Fitting an antibody to a ferredoxin surface

A protein surface that mixes greasy side chains with charged ones poses two problems at once. A binder has to cover the nonpolar parts closely, and it has to offer a partner to any charge it takes out of water. The target here, a 2Fe-2S ferredoxin-type domain-containing protein from Burkholderiales, presented such a surface to an antibody Fv.

Target sequence: MSGTFTVRLQRPGADPLQFEAPADLPVLLAAERAGLTMESSCRNGTCRSCICFMDAGSVAYRIAWPGLSLDEKREGWILPCVAYATADLQLSLPL

Starting antibody: VH: EVQLVQSGAEVKKPGSSVKVSCKASGYTFLFYSISWVRQAPGQGLEWMGEIIPYAGIAYYAQKFQGRVTITADESTSTAYMELSSLRSEDTAVYYCARSTPFARRMLYWGQGTLVTVSS VL: NFMLTQPHSVSESPGKTVTISCTRSSGSIESYPVQWYQQRPGSAPTTVIYRGTYRLSGVPDRFSGSIDSSSNSASLTISGLKTEDEADYYCQSGDFDLRIAVFGGGTKLTVL

Computed backbone of the complex, before any changes:
Amino acid sequence: MSGTFTVRLQRPGADPLQFEAPADLPVLLAAERAGLTMESSCRNGTCRSCICFMDAGSVAYRIAWPGLSLDEKREGWILPCVAYATADLQLSLPL
Amino acid sequence: EVQLVQSGAEVKKPGSSVKVSCKASGYTFLFYSISWVRQAPGQGLEWMGEIIPYAGIAYYAQKFQGRVTITADESTSTAYMELSSLRSEDTAVYYCARSTPFARRMLYWGQGTLVTVSS
Amino acid sequence: NFMLTQPHSVSESPGKTVTISCTRSSGSIESYPVQWYQQRPGSAPTTVIYRGTYRLSGVPDRFSGSIDSSSNSASLTISGLKTEDEADYYCQSGDFDLRIAVFGGGTKLTVL
Repeated sequence: MSGTFTVRLQRPGADPLQFEAPADLPVLLAAERAGLTMESSCRNGTCRSCICFMDAGSVAYRIAWPGLSLDEKREGWILPCVAYATADLQLSLPL
Repeated sequence: EVQLVQSGAEVKKPGSSVKVSCKASGYTFLFYSISWVRQAPGQGLEWMGEIIPYAGIAYYAQKFQGRVTITADESTSTAYMELSSLRSEDTAVYYCARSTPFARRMLYWGQGTLVTVSS
Repeated sequence: NFMLTQPHSVSESPGKTVTISCTRSSGSIESYPVQWYQQRPGSAPTTVIYRGTYRLSGVPDRFSGSIDSSSNSASLTISGLKTEDEADYYCQSGDFDLRIAVFGGGTKLTVL
């Protein structure tokens, strides 16, 4: 059975939030199911409007070319609209 | 290329304040925080706090709470650290570093600013 | 709060391999990825490893980072040691809940 991971989301000036992300659902959709609104536009990984930092954890993509450079991926930038959690996540919103 | 250029060395008397600047370039200033780290002579690295420029919110290590103020000026891409009520044990090199908000991953460092507190 | 514990010093001969450990006192090392900094005498720190295992651009591939969950530790491994690797090395991580960053005490590497 695919697992479910805990996502913790930090935002400037607000209390941290927490929600559950099933391994088979993009992180953005899991947040929306939990009643959170995250910025998005294309939802296919090309426009980067959903971009955030992953402080800890790991994600996988099921598309070949998410709109992130190799350096951005290594630094911890993720696109929640197309990212699937593979571990518990600690995320932060830059804007 | 990411660069952080700090203001020059300072000599201060006990009881005074010092304000060190850190001018950032080579990246989108609002997407990252600036951390401040100090190092007393012969000692290790000590995190003082950070500023998240977009939100205008700073976080401080408990040891420095009440004495340190960290700010940023988005229009000049510059962060500032002000330390008040200086004592001789505040003699140290003060570094700024571009860090990720909340995760505090410091990938790029300024050259350091020596602050000497002597009577 | 938590601590990151490093050996005070390590030494090894040129061409050999050294490993510097960094043990986290509480909370999972996997949940709070570790950075490694090199500081040569008289210089600012420079980042060698971030997020546990990634080398910053320009860092030689003889530097590597690893995580051992069973001992709750991170390690910096330097193979093919050169005299220029002689420096102080610091591990560091943040804590999401405590809103702080913590450095290890530092390890002096001597290349004999």

All structures and outcomes below came from computation, and none was checked at the bench. Numbering is sequential along each chain. Antibody residues are labelled heavy or light, and unlabelled residues are the target's. Each design was made from the best one so far, called the parent.

The first design combined heavy A55→F and heavy A103→K, replacing alanines that lay against P12 and D55, respectively. This variant's predicted binding was far weaker than the parent's. No reliable bound structure emerged, so crowding by either larger side chain was only a possible cause.

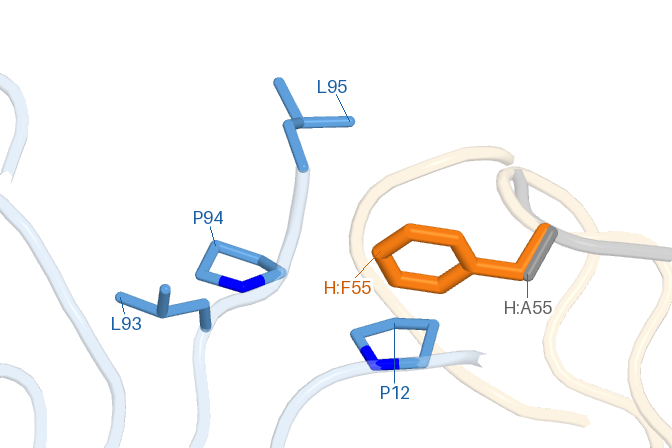
Heavy A55→F overlaid on the parent's pose, with the old side chain gray, the new one orange and target P12, L93, P94 and L95 blue. These views use one predicted model apiece and draw its polar contacts as dashes; the discussion ignores those that don't recur across predictions.

The next design tried heavy L107→R and light F96→N, where leucine had touched E75 and phenylalanine Q10 and Q90. Binding dropped, per the model. The arginine formed salt bridges with D71 and E75, and the asparagine hydrogen-bonded to Q10 and D55. These bonds may not have repaid the cost of shedding water and losing nonpolar packing.

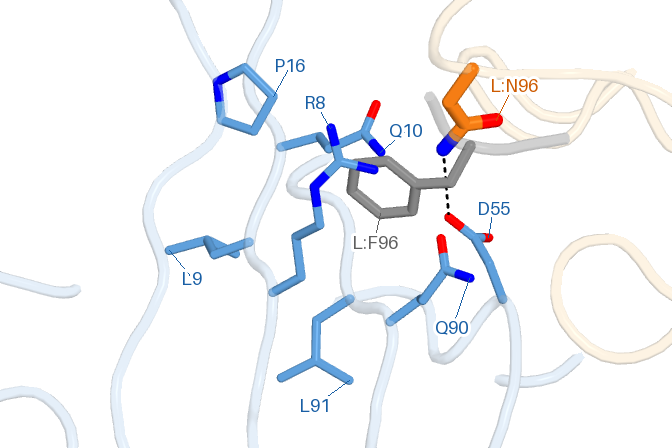
Light F96→N near target Q10, D55 and Q90.

Heavy Y54→F changed a tyrosine resting on L95, while light R51→Q changed an arginine that bonded to the K73 and R74 backbone and lay along E75 and G76. If tested, this pair should come out behind the parent. The phenylalanine covered P94 and L95, but the glutamine only grazed the target, perhaps too short to take over.

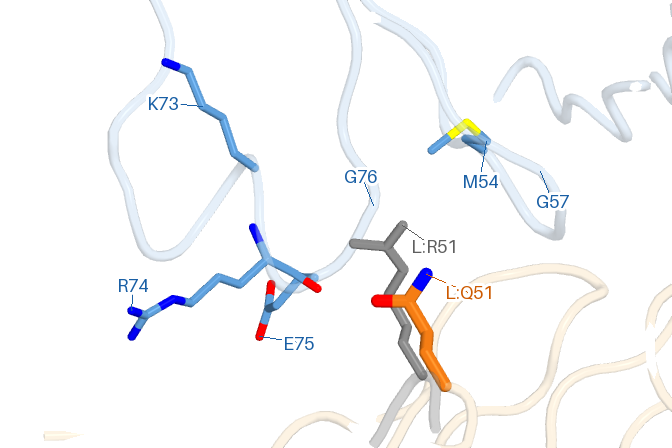
Light R51→Q near target K73, R74, E75 and G76.

Heavy R98→H replaced an arginine salt-bridged to E75. Under this mutation, the interface was predicted to become much weaker, and the antibody could not be placed with confidence. Histidine is shorter and mostly neutral, so losing the charge pair was the likely cause.

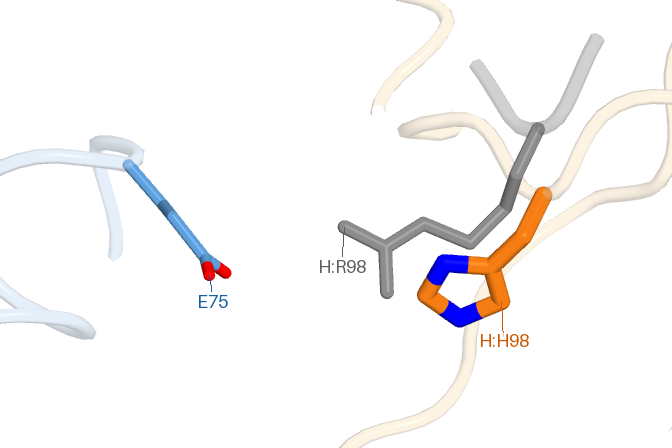
Heavy R98→H with target E75.

Heavy F31→M and light F96→P removed two aromatic rings, the first from W77 and L95, the second from Q10 and Q90. The model's call was that binding went up, making this the parent. Methionine kept the same partners, proline touched Q10 and D55, and light D97 and light R99 gained hydrogen bonds to Q10. A reshaped light loop may have helped, though neither mutation was tried alone.

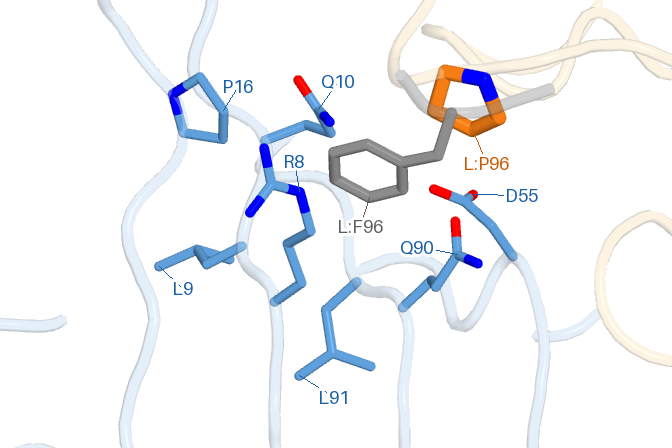
Light F96→P near target Q10, D55 and Q90.

Then came heavy M31→I, heavy Y32→R, heavy P101→M and light Y54→L. The old heavy residues together covered F53, W77 and L95, with the tyrosine hydrogen-bonding to E75 and W77, while light Y54 touched R74. This variant's computed binding was far weaker than the parent's. With no dependable structure, the cause could not be traced.

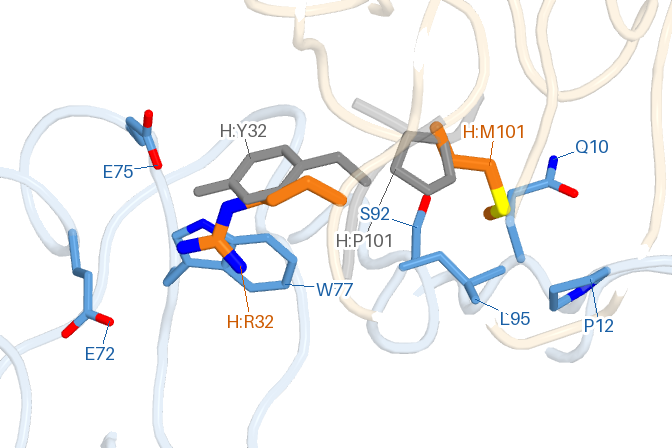
Heavy Y32→R and heavy P101→M with target E75, W77, S92 and L95.

Another design joined heavy L30→Y, heavy Y54→G, heavy T100→P and light P96→F. The leucine had skimmed P94 and L95, the tyrosine touched L95, the threonine F53, and the proline Q10 and D55. It was expected to come out ahead, and became the parent. Heavy Y30 took over packing on L95, heavy P100 met F53 and E75, and light F96 lay against R8, Q10 and Q90. Better nonpolar coverage was a plausible shared benefit.

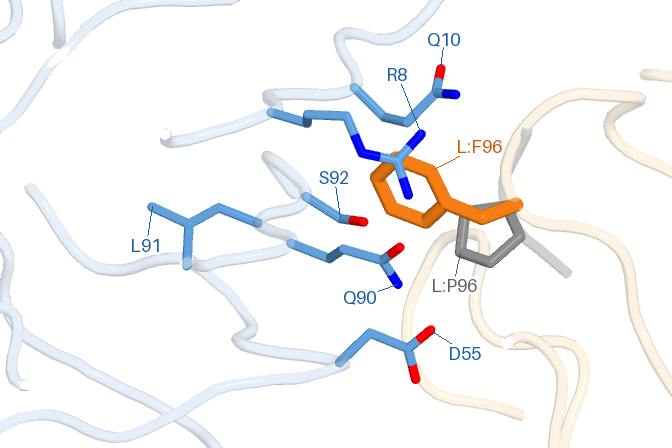
Light P96→F near target R8, Q10 and Q90.

Light R51→K changed an arginine that by now only brushed D55. With lysine, the modelled interface became stronger, and the mutation was kept. Lysine also made only glancing contact with D55, so the contacts did not explain the gain.

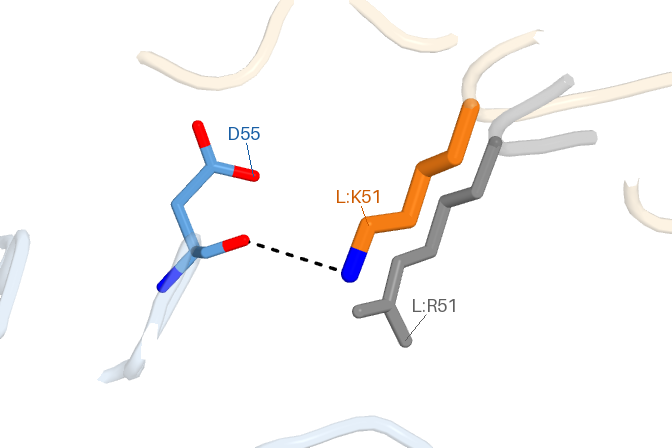
Light R51→K with target D55.

Heavy Y30→T and heavy P101→I replaced a tyrosine on P94 and L95 and a proline nestled among F53, W77, S92 and P94. The prediction was that binding went sharply down. Threonine hardly reached P94, and isoleucine kept P94 and a backbone hydrogen bond to S92 but lost both aromatic partners. Thinner packing at either position could have been responsible.

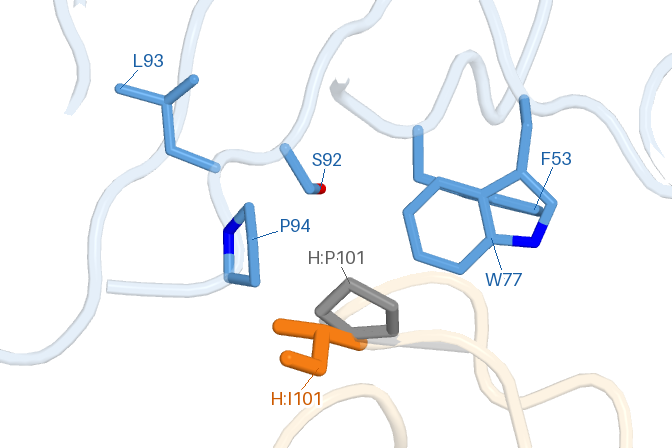
Heavy P101→I among target F53, W77, S92 and P94.

Light R99→S replaced an arginine hydrogen-bonded to Q10 and the A14 backbone. This variant's predicted binding was on par with the parent's, and it was not kept. Serine made no lasting contact, suggesting that those bonds contributed little overall.

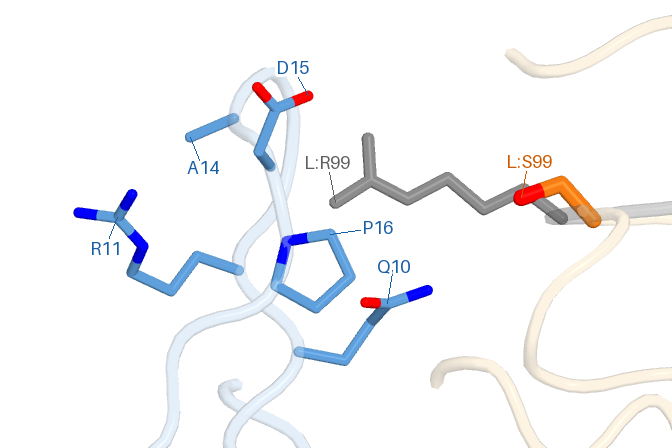
Light R99→S near target Q10 and A14.

The following design tried heavy L107→N with light R99→N. The leucine no longer held any regular contact, while the arginine still bonded to Q10 and A14. Binding rose, per the model, and both mutations were carried forward. Heavy N107 hydrogen-bonded to E75, and light N99 stayed clear of the target. Since losing the arginine had been neutral before, the E75 bond seemed the likelier contributor, though it was never isolated.

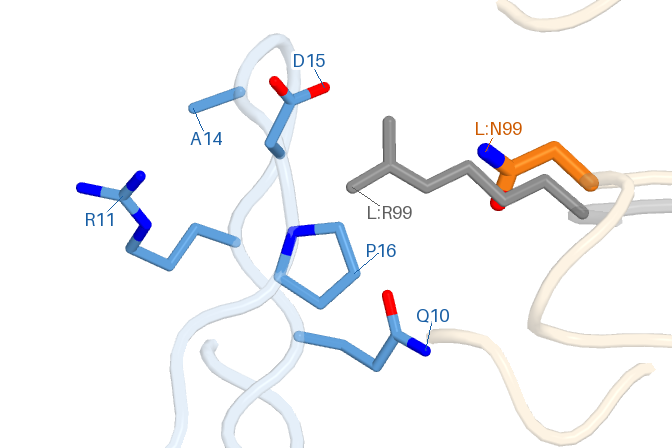
Light R99→N near target Q10 and A14.

Heavy Y32→N and heavy F102→K exchanged the tyrosine bonded to E75 and W77 and the phenylalanine lying across Q10, R11, P12 and S92. In a test, this design should fall far behind the parent. No convincing complex was found, possibly because neither polar replacement could supply a ring's broad packing surface.

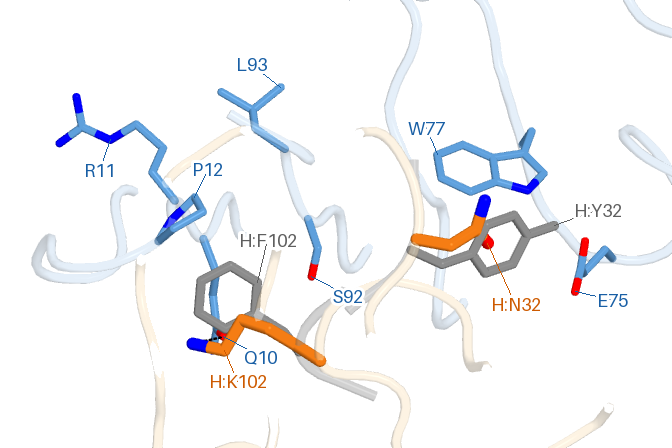
Heavy F102→K and heavy Y32→N with target Q10, P12, E75 and W77.

Heavy Y30→L, heavy P100→R, heavy R105→P and light K51→R came together. In that order, the old residues covered P94 and L95, touched F53, salt-bridged to D55 and bonded to the D55 backbone. Under these mutations, the predicted interface became much weaker. The new arginines found backbone partners elsewhere, but both bonds to D55 vanished and leucine scarcely reached P94 and L95. Those losses probably outweighed the gains.

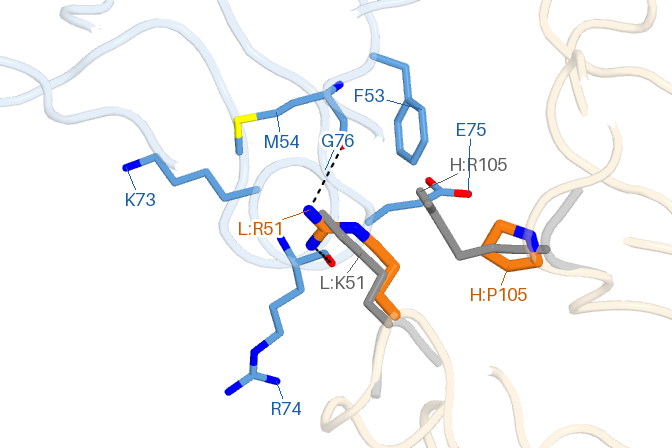
Light K51→R and heavy R105→P near target F53, M54, R74 and E75, with the parent overlaid on the new pose.

Heavy Y32→R and heavy Y59→W replaced tyrosines, the first bonded to E75 and W77, the second to the G13 backbone. The computed call was that binding went far down. Arginine salt-bridged to E75 and still touched W77 but no longer hydrogen-bonded to it, while tryptophan found no stable partner. A new charge pair apparently could not make up for the two tyrosines.

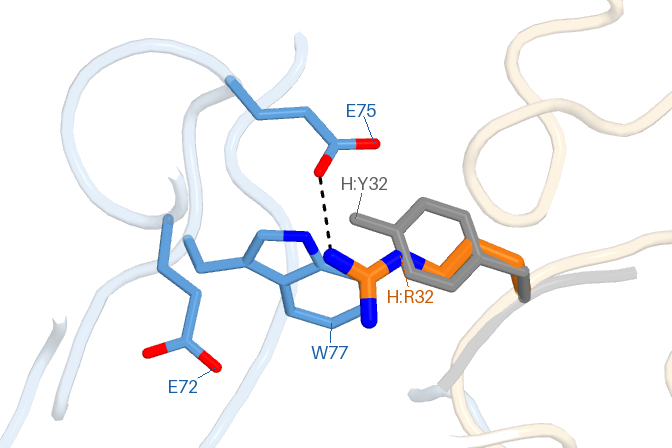
Heavy Y32→R near target E72, E75 and W77.

Heavy R98→N and heavy N107→Y changed two partners of E75, one making a salt bridge and the other a hydrogen bond. This variant's modelled binding was weaker than the parent's. Heavy N98 lost contact and heavy Y107 merely leaned on E75, probably leaving the carboxylate less well satisfied.

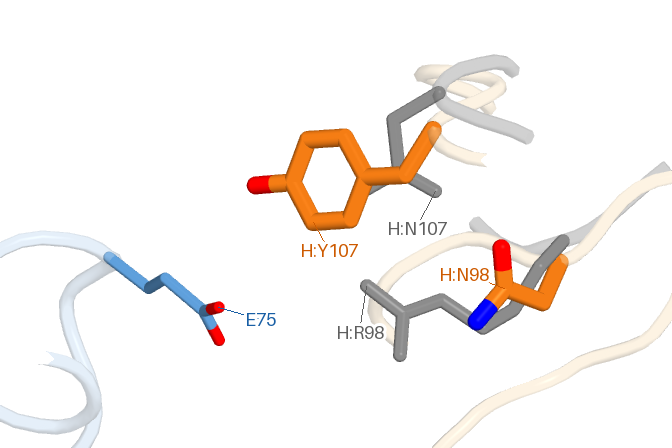
Heavy N107→Y and heavy R98→N with target E75.

Heavy G54→E and heavy P101→D were tried where glycine sat at the fringe of P94 and L95 and proline filled the space by F53, W77, S92 and P94. Binding dropped steeply, per the model, which gave no trustworthy structure. Placing acids against this largely nonpolar patch was likely costly.

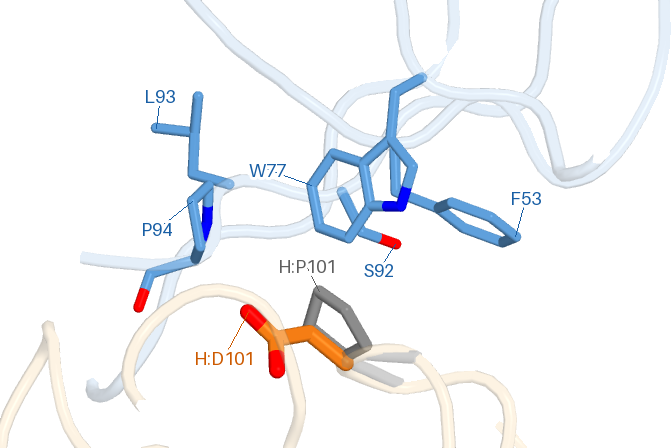
Heavy P101→D overlaid on the parent's pose, with target F53, W77, S92 and P94.

Heavy I52→V trimmed a side chain touching P12 and P94. If tested, it should come out level with the parent, which was retained. Valine reached both prolines, so the extra carbon seemed dispensable.

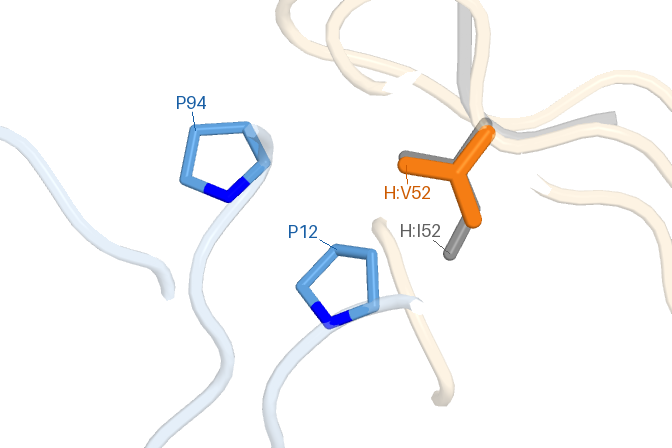
Heavy I52→V with target P12 and P94.

Heavy P100→M replaced a proline resting on F53. With methionine, the interface was predicted to become weaker. The new side chain touched F53 and E75, but neighbouring heavy P101 lost its packing on S92, suggesting that the rigid proline had helped shape the loop.

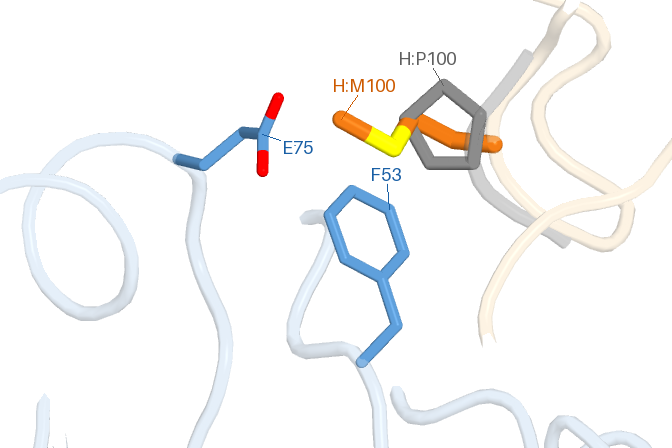
Heavy P100→M with target F53 and E75.

The best design overall was the parent established by heavy N107 and light N99, and its predicted binding was far better than the start's. It carried heavy L30→Y, heavy F31→M, heavy Y54→G, heavy T100→P, heavy L107→N, light R51→K and light R99→N.

Final antibody: VH: EVQLVQSGAEVKKPGSSVKVSCKASGYTFYMYSISWVRQAPGQGLEWMGEIIPGAGIAYYAQKFQGRVTITADESTSTAYMELSSLRSEDTAVYYCARSPPFARRMNYWGQGTLVTVSS VL: NFMLTQPHSVSESPGKTVTISCTRSSGSIESYPVQWYQQRPGSAPTTVIYKGTYRLSGVPDRFSGSIDSSSNSASLTISGLKTEDEADYYCQSGDFDLNIAVFGGGTKLTVL

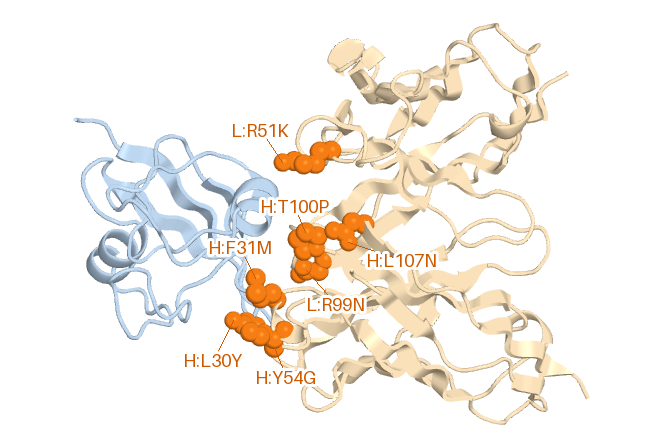
The final complex, with the target pale blue, the antibody pale orange and side chains that differ from the start as orange spheres.

The predictions favored close packing over the target's nonpolar residues: heavy Y30 on P94 and L95, heavy M31 on I51 and W77, prolines at heavy 100 and 101 on F53, and the ring of heavy F102 across P12. They also favored polar partners for its charges, with heavy Y32, heavy R98 and heavy N107 around E75, heavy R105 at D55, and light D97 at R8. Single mutations supported arginine at heavy 98, proline at heavy 100 and lysine at light 51, while heavy 52 and light 99 tolerated smaller residues. The changes to avoid, judged mostly from combined mutations, were stripping E75 or D55 of partners, trading the rings at heavy 32 and 102 for polar or charged side chains, and putting acids against the nonpolar patch.